Scientist: The target is the sulfurtransferase complex subunit TusB from Budviciaceae: MLHTVSHSPYQIDMNTLSNAVGQSDVLVLMQDSVTAALKESRWLALLIQRNPINIYVLREDIEARGLLLLIDSRVEIIDYSGLVDLSVNHYPQVNW

The starting binder is a nanobody, numbered sequentially along its chain: QLQLVETGGGLVKPGGSLRLSCVVSGFPVRDGLIAWVRQAPGKELEWVSSIRPLTRETYYEDSVKGRFTISTDNAKNTLYLQMSSLKPEDTAVYYCARGFLPSDLEEYFHWGQGTQVTVSS

Co-folded model of the target and the binder:
């Protein structure tokens, strides 16, 4: 399953998101949600505490916000082509 | 069920070659970071090599650079380690592992059972 998030972590239920993402799922952070991928973010700790998962962040959105150097190294930075590749290999897609 | 199953280990003379395979079940091998980690007799686990297939990034521990090649076959959902110019110091159980960070063993969370590689005259 592919989980996509576009809203700020303060605007969505991050606990429900953390509980819904399984070990074989992937999570893509885009737009305002990219702040969950920052170094020492409590949101990142919450997302991986229950099950280790692959978390990706969209390069375009972190560059637009000036956050590139602040992204936690556990999070893989991808471009749009990487997002398309994930969506082909993970089905269904859930937006949060 | 998530599984990583290593094969291809064996006995080989110094200077020889082996190819290790890790068949992955329960997730696409192209997702995230996947690696080879080894444990020599009586020693701690040592990270060997990692790959991020989606971005095509590869990483190698210094002592294996130029001798080992990590790769994936996404159609077969399989990770490989091509080992050449093998030395007695490469003798170890080799594990396939899934994790977050290339060389940080605490960040690896799914492990195979291992395959024995023995380099001896």

Colleague: All the structures and binding outcomes here come from computation, not measurement.

Scientist: The first candidate is R52→Y. The binder's R52, in CDR2, forms a salt bridge with target E76. Is the predicted effect on affinity positive, negative, or null?

Colleague: Negative, so the start remains the running best. No reliable binding pose emerges. Tyrosine is uncharged, so losing the salt bridge is the likely cost.

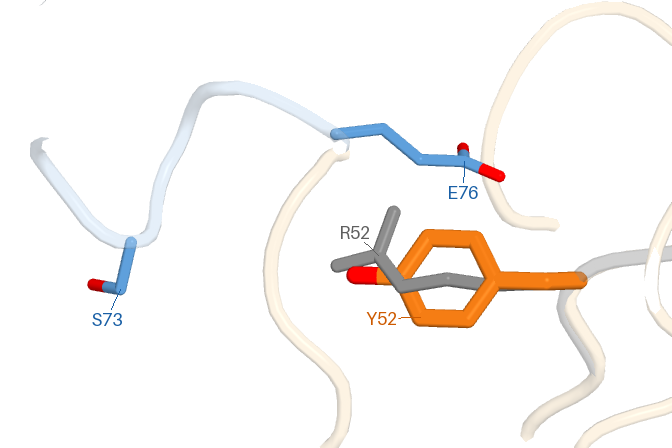
R52→Y overlaid on the earlier pose near target S73 and E76, with the old side chain gray, the new one orange and target residues blue. In every panel, a dashed line is a polar contact in that particular model; a bond that most other predictions lack is treated as absent in the text.

Scientist: Also in CDR2, L54 rests against target Y56, D85 and L86. Is L54→A likely to hurt the interaction?

Colleague: Yes, it is predicted to hurt, and the binder cannot be placed with confidence. Alanine is probably too short to cover this largely hydrophobic patch spanning a strand and a helix.

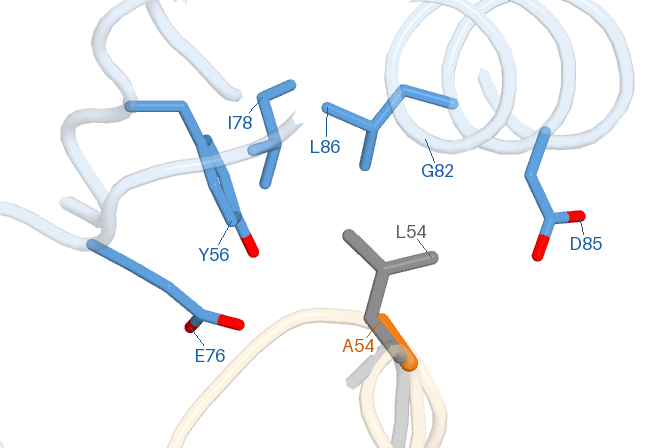
L54→A overlaid on the earlier pose near target Y56, D85 and L86.

Scientist: In CDR3, F100 lies against target I48, P52 and R74. Is F100→Y an upgrade?

Colleague: Yes, a predicted upgrade, and it becomes the running best. Y100 still touches target I48 and R74, and hydrogen-bonds to the backbone of target I53. The added hydroxyl seems to supply a polar anchor while the ring keeps packing.

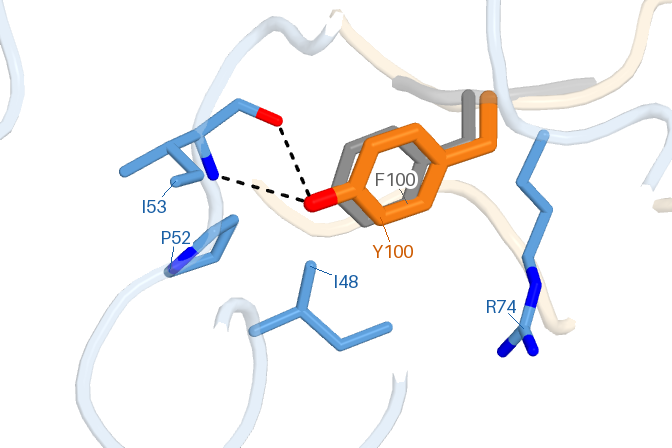
F100→Y with target I48, P52, I53 and R74.

Scientist: Binder R52 both leans on target E76 and pairs with its charge. Which way does R52→K move predicted affinity?

Colleague: Down. Lysine keeps the salt bridge but loses the packing, and the backbone hydrogen bond to target Y56 shifts from binder G32 to D31. Charge alone appears insufficient, and arginine's broad, flat end may fit better.

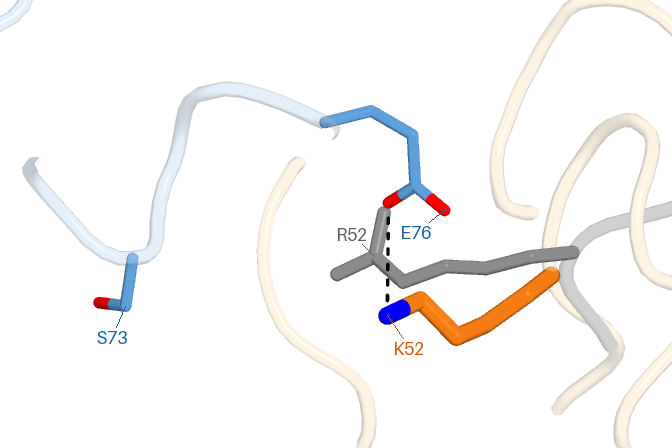
R52→K with target S73 and E76.

Scientist: G32, in CDR1, makes that backbone bond to target Y56. Would G32→H harm binding?

Colleague: Yes, severely, in the prediction, and no dependable pose is found. I infer that the loop comes too close to the target here to accommodate a ring, or needs glycine's backbone freedom.

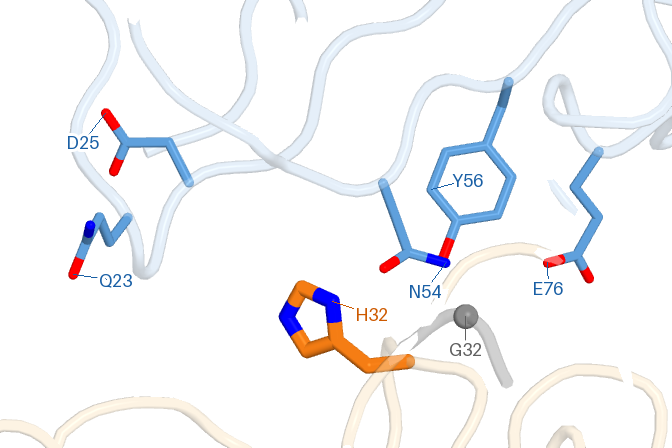
G32→H with target N54, Y56 and E76.

Scientist: R30, also in CDR1, has a salt bridge to target D85. Is R30→L an improvement?

Colleague: Yes, a large predicted improvement, and it joins Y100 in the running best. The bridge goes, but L30 and binder P28 both settle against target N89. This helix may reward compact packing more than a charge pair, which water can screen.

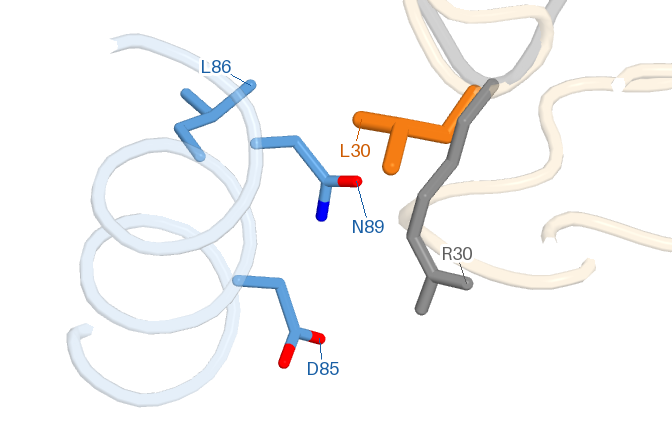
R30→L with target D85, L86 and N89.

Scientist: Binder D31 touches and hydrogen-bonds to target H90, while F109, in CDR3, sits on target P52. Is the effect of D31→H with F109→Y positive, negative, or null?

Colleague: Strongly negative for predicted affinity. H31 keeps both H90 contacts and reaches target V26 and N54, while Y109 stays on P52. Binder T55 gains a hydrogen bond to target E76, and binder P28 leaves target N89. These contacts don't explain so large a drop, and neither mutation can be blamed alone.

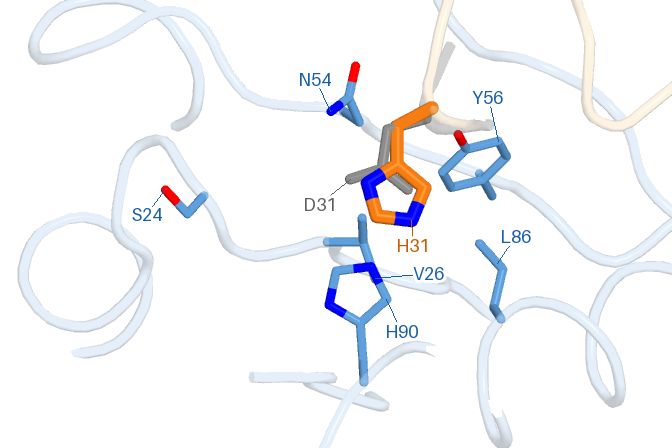
D31→H with target V26, N54 and H90.

Scientist: Binder L30 rests on target N89. Is L30→S likely to weaken the interaction?

Colleague: Yes, weaker binding is expected. Serine only grazes target Y56 and N89. That suggests leucine contributes useful packing of its own, beyond simply replacing arginine.

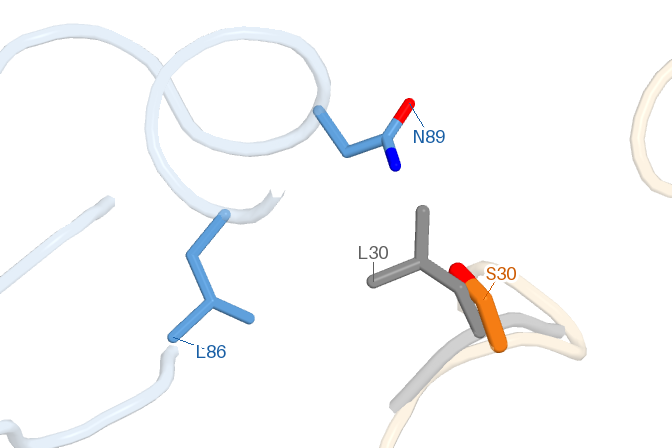
L30→S with target L86 and N89.

Scientist: In the running best, Y100 contacts target P52 and R74 and bonds to the backbone of target I53. Is the reversal, Y100→F, an upgrade?

Colleague: No, a predicted downgrade. Phenylalanine packs against target I48, P52 and R74 but cannot make the hydrogen bond. The hydroxyl appears useful with either arginine or leucine at binder position 30.

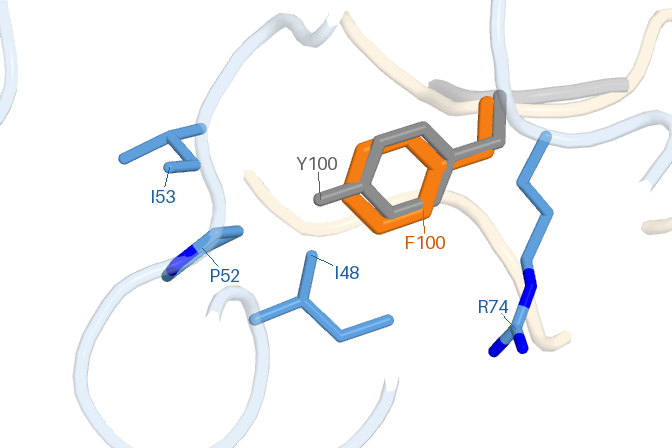
Y100→F with target I48, P52, I53 and R74.

Scientist: This candidate pairs P28→Q with Y100→L. P28, in CDR1, touches target N89 and H90, and Y100 has the contacts just described. What is the predicted effect on affinity?

Colleague: Negative. Q28 touches target N89 and bonds to its backbone, while L100 meets target I48 and R74 without the I53 bond. Binder D31 reaches target V26, and binder R98 adds hydrogen bonds to target N54 and the Q23 backbone. These gains may not repay the loss of tyrosine or of proline's rigidity, but the two effects aren't separated.

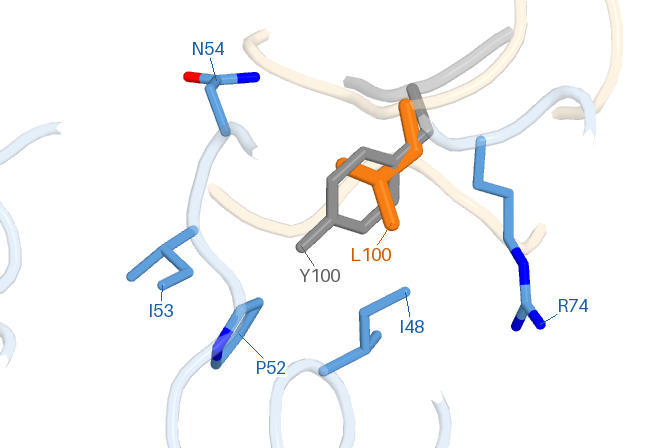
Y100→L with target I48, P52, I53 and R74.

Scientist: The ring of binder F109 lies on target P52. Should F109→D hurt?

Colleague: Yes, it is predicted to hurt badly. Aspartate hardly reaches P52. Binder G26 gains a backbone hydrogen bond to target S24, and binder Y100 adds contacts with target I53 and the P52 backbone. Those apparently cannot replace an aromatic face against proline's nonpolar ring.

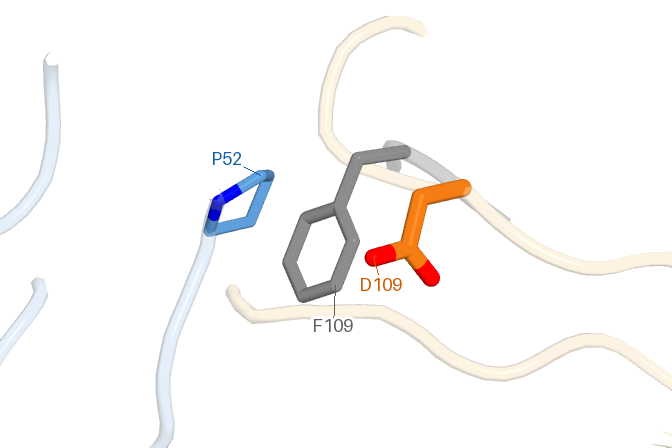
F109→D with target P52.

Scientist: In CDR1, F27 only brushes target S24, and D31 holds target H90. Is F27→L with D31→H a step up?

Colleague: No, a long step down in predicted binding. L27 meets target Q23, P52 and I53, while H31 trades H90 for target I53 and Y56. New contacts form elsewhere, including a binder G32 backbone bond to target E76, but binder L2 loses target Q23, and binder P28 loses target N89 and H90. The pair seems to pull CDR1 out of its favored position.

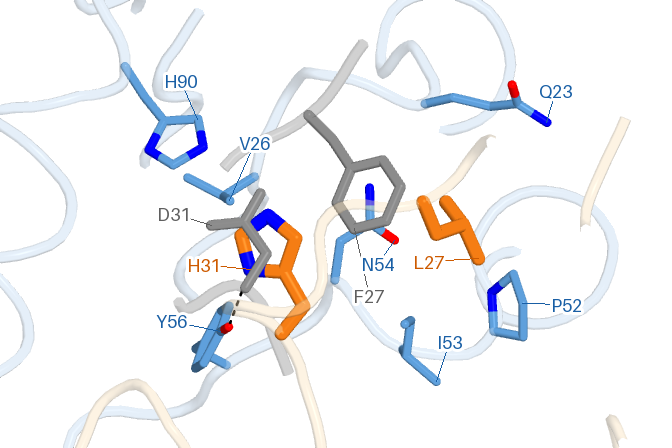
D31→H and F27→L with target Q23, P52, I53, Y56 and H90.

Scientist: Take D31→Y with G32→R, where the old residues bond to target H90 and Y56 respectively. Does predicted affinity rise, fall or hold?

Colleague: It falls sharply. Y31 bonds to both those residues and also touches target V26, N54 and L86. R32 forms a salt bridge with target E76 and bonds to the target backbone at I53 and R74. Yet binder L2 and P28 again lose their contacts. The added bulk may displace the loop, so new contacts need not mean a better fit.

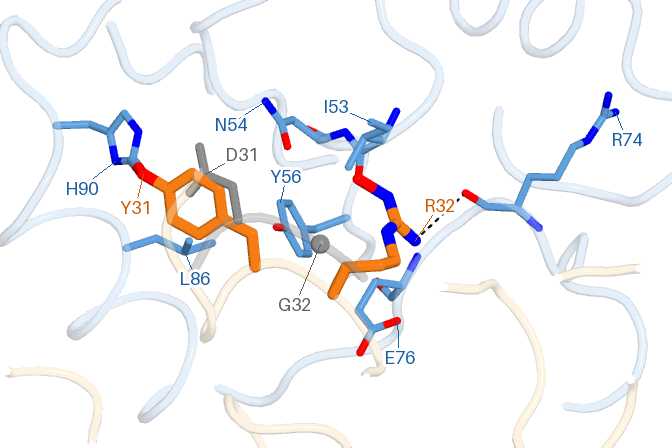
D31→Y and G32→R with target I53, Y56, R74, E76 and H90.

Scientist: Is Y100→R likely to do damage, given tyrosine's packing against target P52 and R74 and its bond to target I53?

Colleague: Yes, modelled binding suffers. R100 touches target I48 and R74 and bonds to the target backbone at N51 and I53, while binder R98 and G99 gain bonds to target N54. Hydrogen bonding alone seems insufficient. The ring probably matters too, and a positive charge beside target R74 may be unwelcome.

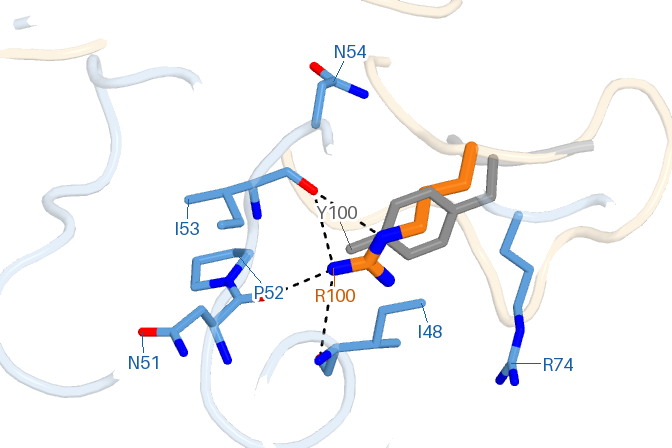
Y100→R with target I48, N51, I53 and R74.

Scientist: Binder L30 touches target N89, and the binder's G32 backbone bonds to target Y56. Is L30→F with G32→D an upgrade?

Colleague: No, a major predicted downgrade, with no trustworthy pose. It fits the other losses seen when G32 is replaced, though the larger residue at 30 could also contribute.

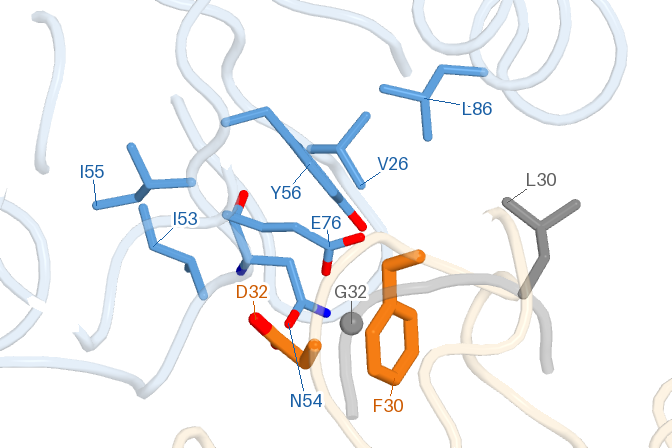
G32→D and L30→F overlaid on the earlier pose near target N54, Y56, E76 and L86.

Scientist: P53, in CDR2, has no consistent target contact, and L101, in CDR3, lies against target S73 and R74. Is P53→G with L101→V positive, negative, or null for affinity?

Colleague: Positive in the prediction, and both mutations enter the running best. G53 still has no stable contact, and V101 keeps only S73. Binder Y100 now packs against target I53, and binder E107 against target R74. Valine might let its neighbors settle closer, or glycine might relax CDR2, but the credit belongs to the pair.

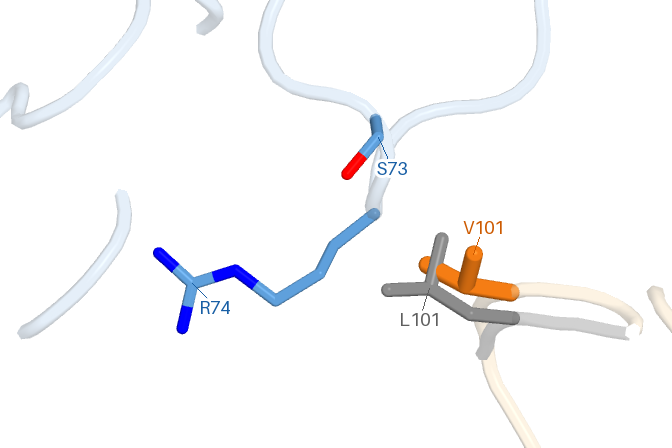
L101→V with target S73 and R74.

Scientist: In CDR3, R98 skims target Q23 and N54, and F109 covers target P52. Would R98→L with F109→I hurt?

Colleague: Yes, predicted binding is far poorer, and no convincing pose appears. Losing the ring on P52 is a plausible cause, though arginine may matter more than its light contacts suggest.

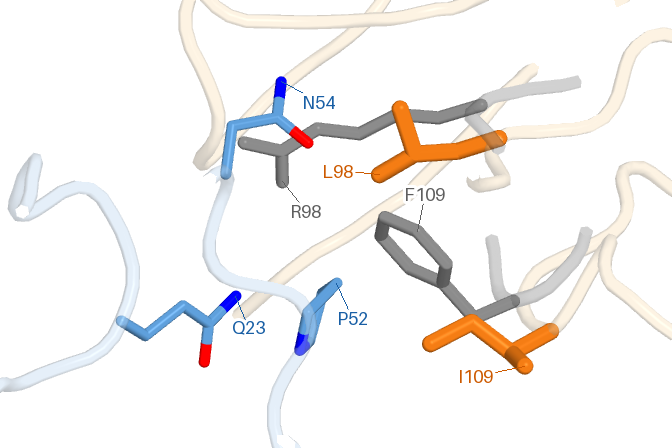
F109→I and R98→L with target Q23, P52 and N54.

Scientist: Which candidate is best overall?

Colleague: The one carrying R30→L, P53→G, F100→Y and L101→V. Its interface is confidently modelled, and its predicted binding is far better than the start's: QLQLVETGGGLVKPGGSLRLSCVVSGFPVLDGLIAWVRQAPGKELEWVSSIRGLTRETYYEDSVKGRFTISTDNAKNTLYLQMSSLKPEDTAVYYCARGYVPSDLEEYFHWGQGTQVTVSS

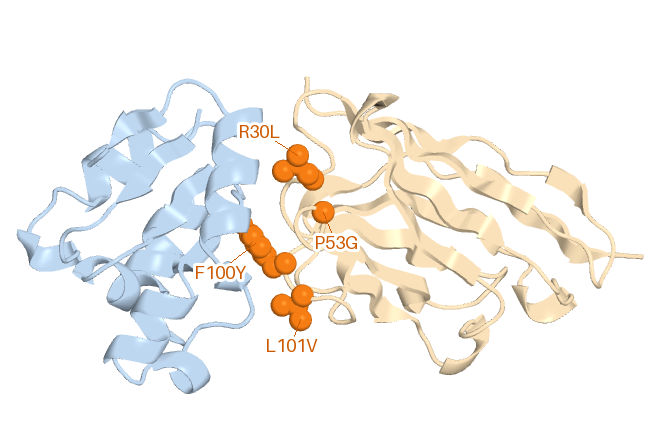
The final complex, with the target pale blue, the binder pale orange and side chains that differ from the start as orange spheres.

Scientist: So what does this target want from a binder?

Colleague: In CDR3, the predictions favor tyrosine at 100, combining ring packing with a bond to the target's I53 backbone, and phenylalanine at 109 against target P52. In CDR2, they favor arginine at 52 for target E76 and a hydrophobic side chain of leucine's reach at 54 for target Y56 and L86. Binder G53 and V101 are favored together. In CDR1, they favor leucine at 30 against target N89 and glycine at 32 beside target Y56. Keeping binder P28 and D31 against target H90 also looks preferable, though that evidence comes only from paired mutations.

The predictions argue against adding a side chain at binder position 32, shrinking 30 or 54, and giving up the rings at 100 or 109. They also disfavor combinations with a bulky residue at 31, even when these make new contacts.